# Designing a minibinder against a bacterial recombinase family protein

Target sequence: MSKGKRIGYIRVSTVDQSTERQLEGVDLFMDKARGTDTERPQLQAALDYLRDGDTLLVYSMDRLARNTEDLLRMVRELTERGVTVQFAKDAMTFSADKRNPQQELMMTMLAAFAQFERSLIRERQREGIAIADG

Starting binder sequence: MEELKREYRELMEELIRLVEELARKLRRGRPSPEIDRKANEAIEILERVVDIVKRSNNEEFIRLFIRFAKALKRRIEEYLRQ

All structures and binding outcomes here are computational predictions, and none has been measured.

## The middle of the interface and its margins

Q: The starting design is the first incumbent, the one to beat. Its Leu72, on helix 3, rests against target Phe113. Would mutating leucine 72 to phenylalanine disrupt binding?

A: Yes, predicted binding weakens. The ring reaches target Met109, Leu110 and Phe113, but binder Ile45 loses Met109, suggesting that the bulk disturbs neighboring packing.

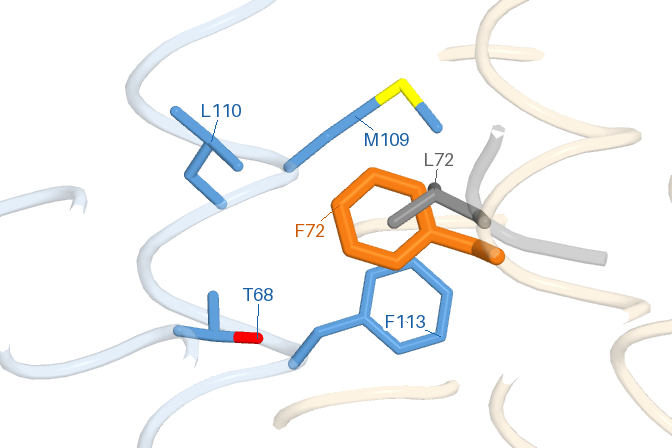
Leucine 72 (gray) to phenylalanine (orange), with target Met109, Leu110 and Phe113 in blue. The close-ups each come from a single predicted structure, whose polar contacts are dashed; the discussion ignores those that don't recur across predictions.

Q: Will leucine 72 to tryptophan, a still larger side chain facing target Phe113, let the binder engage more strongly?

A: No, it is predicted to engage less strongly. Trp72 touches target Phe113, which gains binder Leu15 and Leu46 as neighbors but loses binder Arg75. This site probably has little room for an aromatic ring.

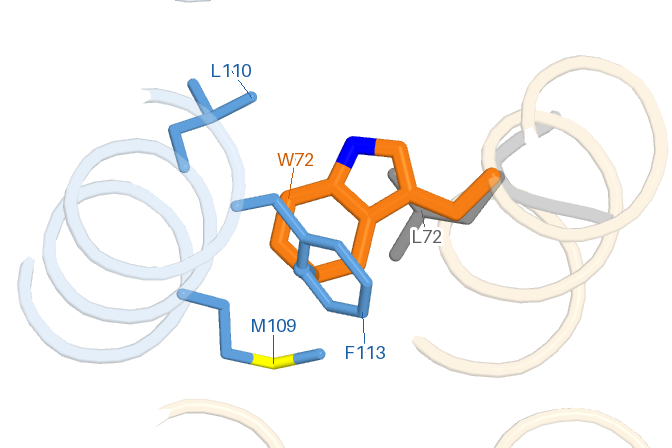
Leucine 72 to tryptophan, near target Met109, Leu110 and Phe113.

Q: Binder Glu44, on helix 2, makes no lasting contact with the target. Does glutamate 44 to aspartate leave binding better or worse?

A: Neither; modelled binding is about equal. The shorter acid also stays clear of the target.

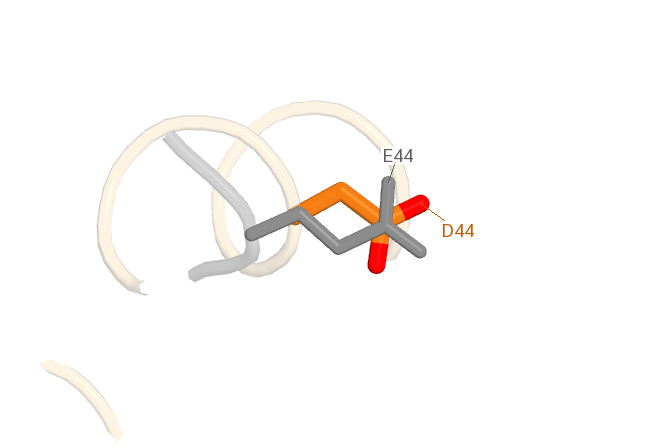
Glutamate 44 to aspartate, with no target residue close enough to draw.

Q: Binder Leu64, on helix 3, lies against target Met106. Is leucine 64 to phenylalanine an improvement?

A: No, it is a predicted regression. The ring keeps target Met106 and adds Met92 and Gln102, so the contacts do not explain the loss.

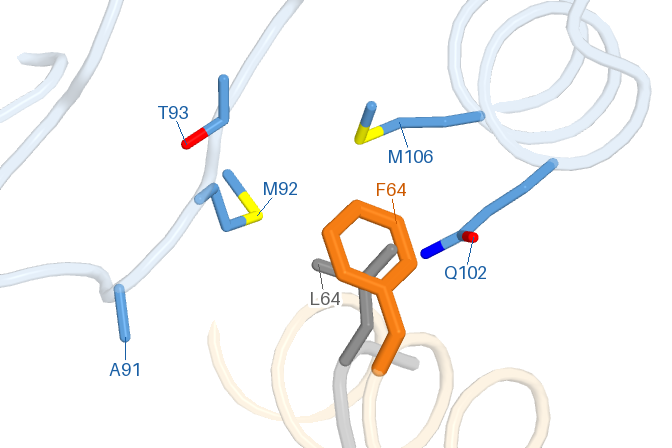
Leucine 64 to phenylalanine, among target Met92, Gln102 and Met106.

Q: Binder Ile45, on helix 2, touches target Thr108, Met109 and Ala112. Does isoleucine 45 to asparagine raise, lower or preserve binding?

A: It lowers predicted binding. Of those partners, Asn45 keeps only Ala112. A polar amide probably suits this largely nonpolar patch poorly.

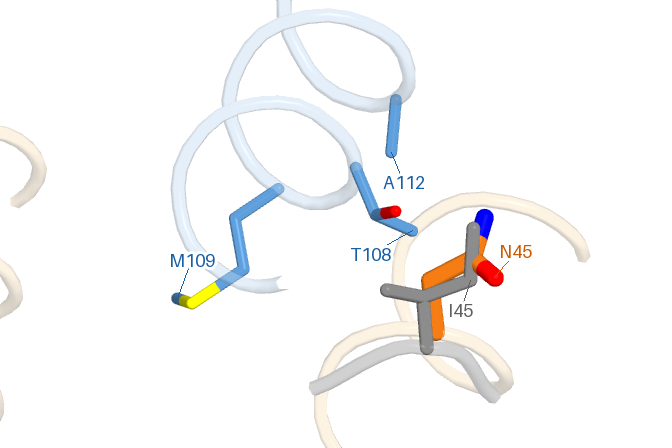
Isoleucine 45 to asparagine, facing target Thr108, Met109 and Ala112.

## The charged rim and the target's phenylalanines

Q: Binder Glu78, near the end of helix 3, has no consistent partner on the target. Glutamate 78 to arginine: good idea or bad idea?

A: Good idea; predicted affinity rises, and this design becomes the incumbent. Arg78 forms a salt bridge with target Asp62. Reversing the charge near that acid likely accounts for the gain.

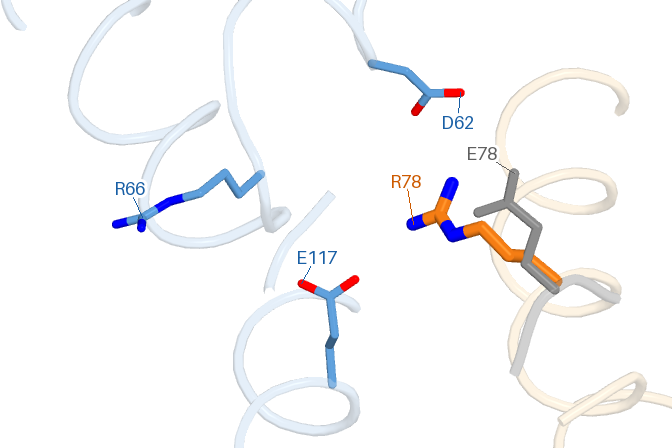
Glutamate 78 to arginine, with target Asp62, Arg66 and Glu117.

Q: Binder Ala39, on helix 2, sits against target Phe116. Would alanine 39 to arginine disrupt binding?

A: Yes, computed binding falls. Arg39 still touches Phe116, but binder Gln82 loses its hydrogen bond to target Arg124, and binder Lys25 ends up near that like-charged residue. The long, charged side chain may unsettle a fit that alanine allows.

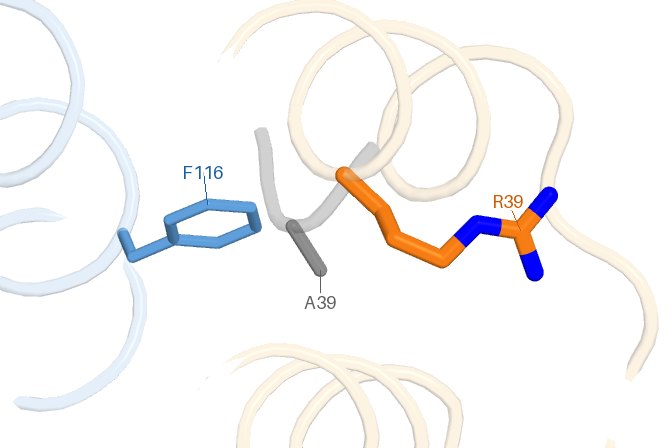
Alanine 39 to arginine, beside target Phe116.

Q: Binder Leu46, on helix 2, contacts target Phe113. Will leucine 46 to phenylalanine let the binder engage more strongly?

A: Yes, it is predicted to engage more strongly. Phe46 spans target Met109 and Phe113, while binder Met12 and Ala42 gain target Met109 and Ala112, respectively. The ring seems to fill spare hydrophobic space. The new incumbent carries both Phe46 and Arg78.

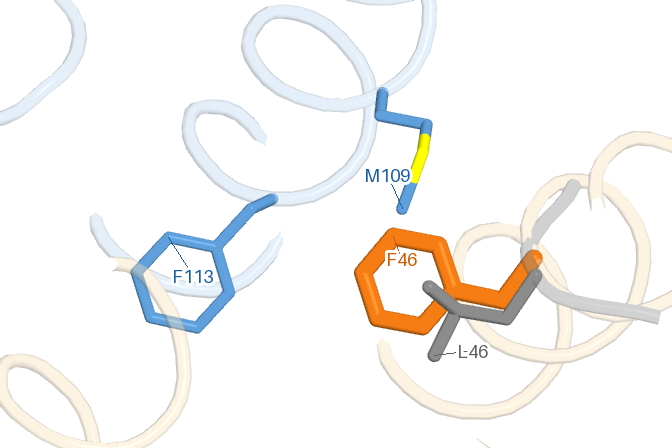
Leucine 46 to phenylalanine, with target Met109 and Phe113.

## Along the target's long helix

Q: Binder Phe61, on helix 3, leans on target Gln102 and Leu105. Does phenylalanine 61 to tryptophan leave binding better or worse?

A: Neither; predicted binding is about equal, and in a tie the incumbent stays. Trp61 keeps both partners and reaches target Pro101, with no evident benefit.

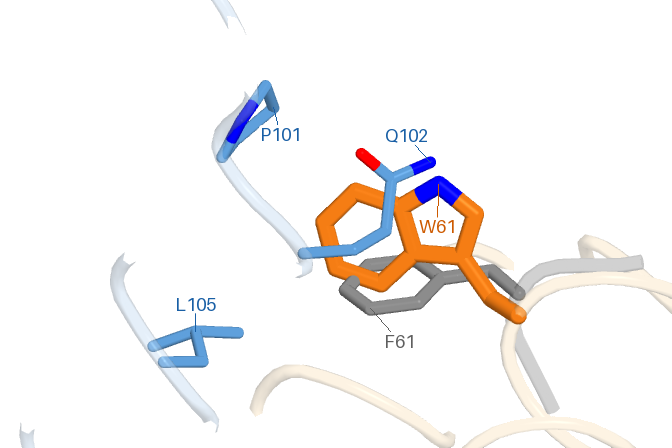
Phenylalanine 61 to tryptophan, near target Pro101, Gln102 and Leu105.

Q: Binder Ser32, in a loop, only grazes target Glu123. Does serine 32 to asparagine represent an improvement?

A: No, modelled binding is neither better nor worse. Asn32 forms a hydrogen bond to Glu123, but competition from water may leave that bond worth little.

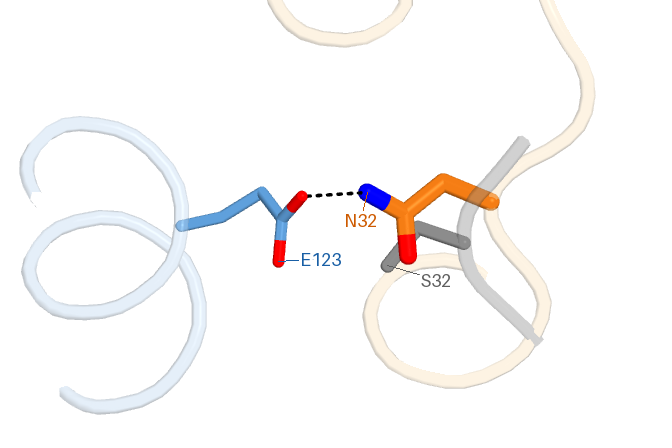
Serine 32 to asparagine, beside target Glu123.

Q: Binder Ala42, on helix 2, meets target Ala112. Does alanine 42 to isoleucine raise, lower or preserve binding?

A: It preserves predicted binding. Ile42 adds target Phe113, while binder Leu64 loses target Gln102, so the changes may offset each other.

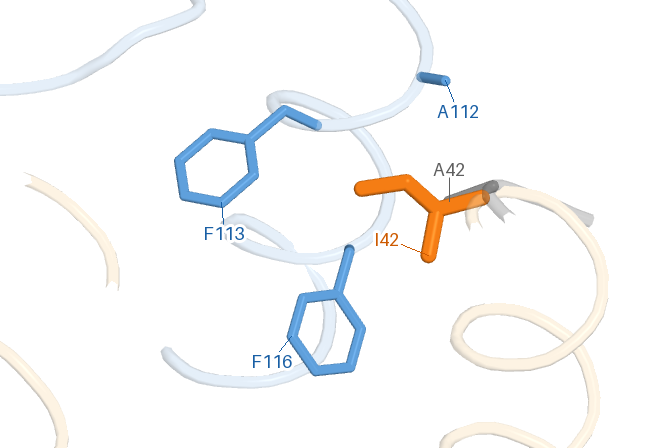
Alanine 42 to isoleucine, facing target Ala112, Phe113 and Phe116.

## The target's Arg66 loop and the binder's second helix

Q: Binder Arg75, on helix 3, forms a salt bridge with target Asp62 and hydrogen bonds with target Thr68 and the Arg66 backbone. Arginine 75 to phenylalanine: good idea or bad idea?

A: Neither, really; predicted binding holds steady. Phe75 lies against target Met61, Asp62, Asn67 and Thr68, and binder Val19, Leu22 and Tyr79 gain target Phe113. New packing plausibly compensates for the lost polar bonds.

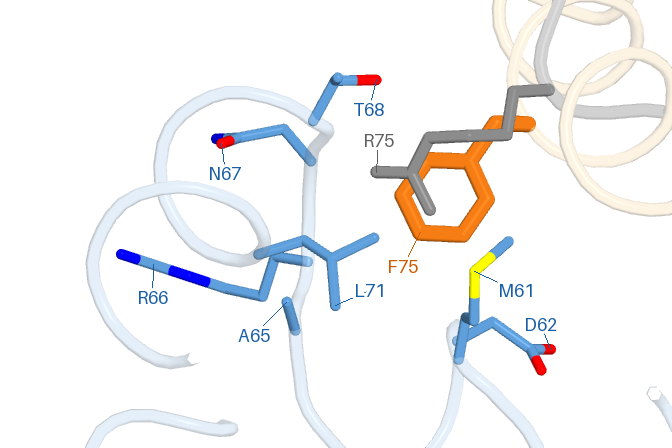
Arginine 75 to phenylalanine, among target Met61, Asp62, Asn67 and Thr68.

Q: Binder Lys38, on helix 2, lies along target Gln115 and Phe116. Would lysine 38 to phenylalanine disrupt binding?

A: No, computed binding looks undisturbed. The ring keeps both partners, suggesting that lysine's carbon chain matters more here than its charge.

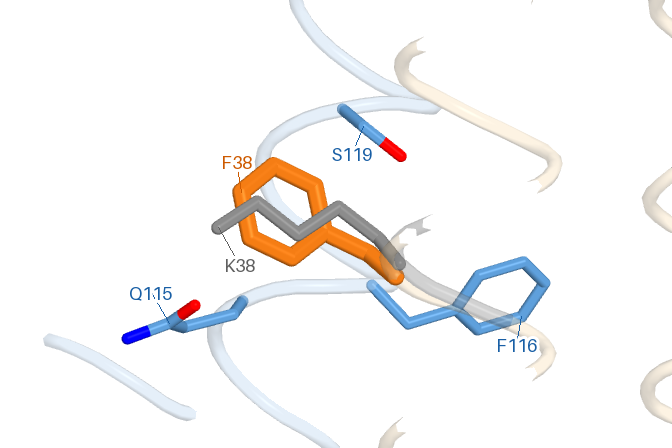
Lysine 38 to phenylalanine, with target Gln115, Phe116 and Ser119.

Q: Binder Ile52, on helix 2, touches target Leu105. Will isoleucine 52 to phenylalanine let the binder engage more strongly?

A: No, it is expected to engage about as strongly. The larger side chain finds no partner beyond Leu105.

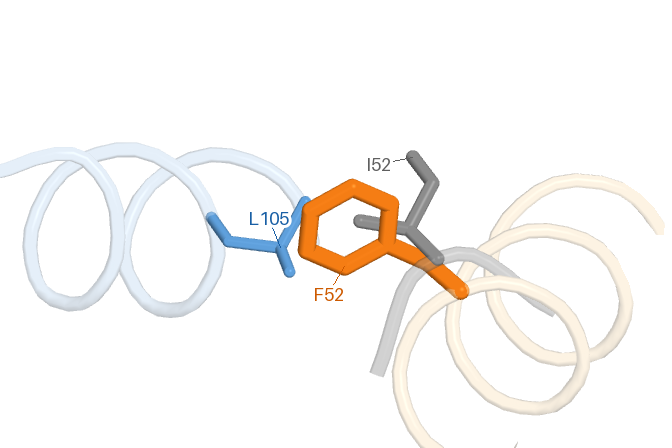
Isoleucine 52 to phenylalanine, beside target Leu105.

Q: Binder Phe46 bridges target Met109 and Phe113. Does phenylalanine 46 to isoleucine leave binding better or worse than the incumbent's?

A: Far worse, by prediction. Ile46 holds neither partner, and binder Ala23, Ala42 and Phe61 each lose a contact too. Since leucine also trails phenylalanine, the ring's reach probably matters, and isoleucine's branching near the backbone may fit especially poorly.

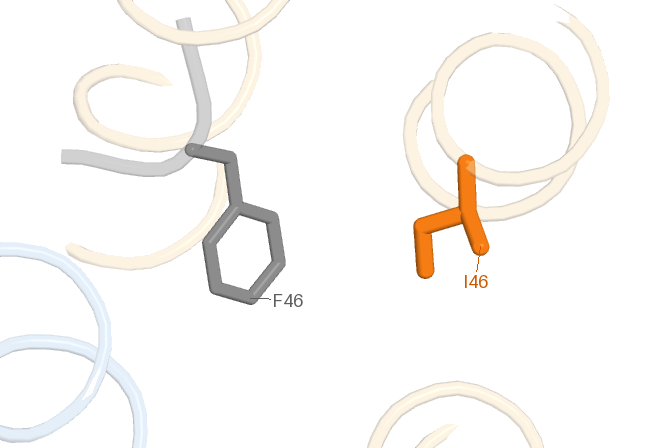
Phenylalanine 46 to isoleucine, with the old binder overlaid on the new pose and no target residue near enough to draw.

Q: The incumbent still has Lys38 against target Gln115 and Phe116. Is lysine 38 to arginine an improvement?

A: No, predicted binding is essentially unchanged. Arginine keeps the same charge and the same partners.

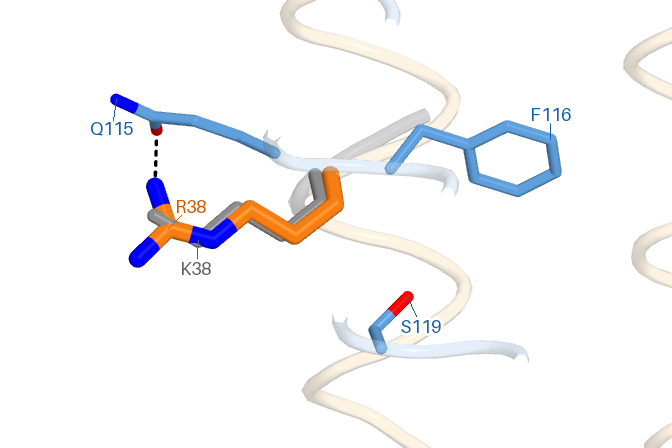
Lysine 38 to arginine, with target Gln115, Phe116 and Ser119.

Q: Binder Arg75 bonds to target Asp62, Thr68 and the Arg66 backbone. Does arginine 75 to valine raise, lower or preserve binding?

A: It lowers predicted binding sharply. Val75 has no stable partner, the binder shifts on the target, and binder Lys38, Phe61 and Phe65 each lose a contact. Valine is probably too short to supply either arginine's bonds or phenylalanine's packing.

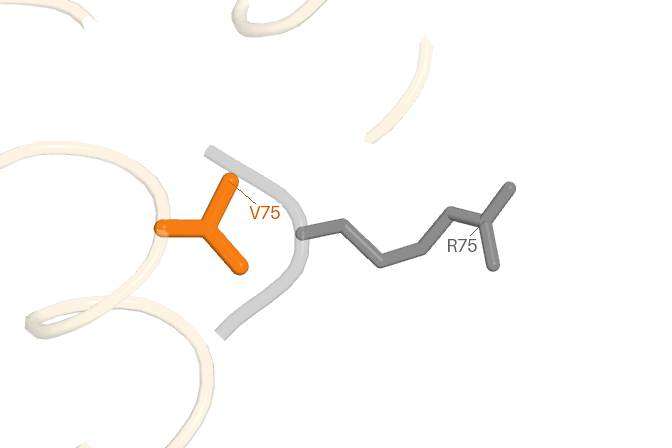
Arginine 75 to valine, with the old binder overlaid on the new pose and no target residue near enough to draw.

## The patch around target Leu105 and Met106

Q: Binder Phe68, on helix 3, nestles among target Met92, Met106, Met109 and Leu110. Phenylalanine 68 to isoleucine: good idea or bad idea?

A: Neither; modelled binding holds steady. Ile68 gives up only Met109, which binder Leu72 picks up, so neighbors may be covering for the smaller residue.

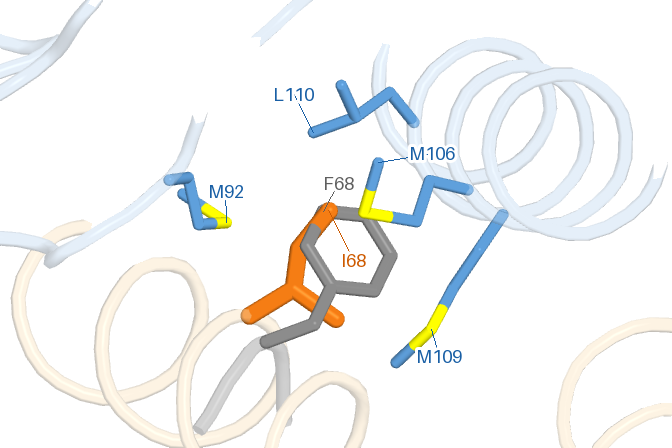
Phenylalanine 68 to isoleucine, among target Met92, Met106, Met109 and Leu110.

Q: Binder Ile52 rests on target Leu105. Would isoleucine 52 to valine disrupt binding?

A: No, predicted binding looks undisturbed. Valine still reaches Leu105, a contact that appears to accept several sizes of hydrophobic side chain.

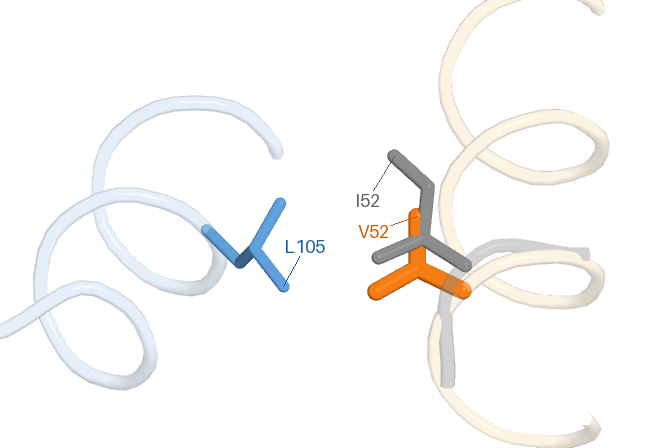
Isoleucine 52 to valine, beside target Leu105.

## The whole interface

The best design carries two mutations, glutamate 78 to arginine and leucine 46 to phenylalanine. It is predicted to bind far better than the start, with a confidently modelled interface.

Final binder sequence: MEELKREYRELMEELIRLVEELARKLRRGRPSPEIDRKANEAIEIFERVVDIVKRSNNEEFIRLFIRFAKALKRRIERYLRQ

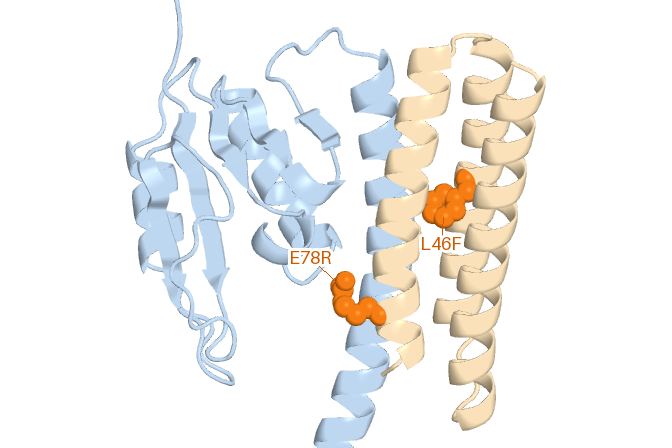
The final complex, with the target pale blue, the binder pale orange, and the mutated Phe46 and Arg78 as orange spheres.

The predictions favor a hydrophobic binder face along target Leu105, Met109, Phe113 and Phe116, with phenylalanine at binder position 46 spanning Met109 and Phe113. Near target Asp62, they favor arginine at binder position 78 and a large side chain at 75, either arginine for polar bonds or phenylalanine for packing. Binder positions 38, 42, 52, 61 and 68 tolerate the alternatives tried, all of which offer nonpolar surface.

In the binder, the predictions argue against short, branched residues at 46 and 75, aromatic rings in place of Leu64 or Leu72, a polar amide in place of Ile45, and a long, charged residue in place of Ala39.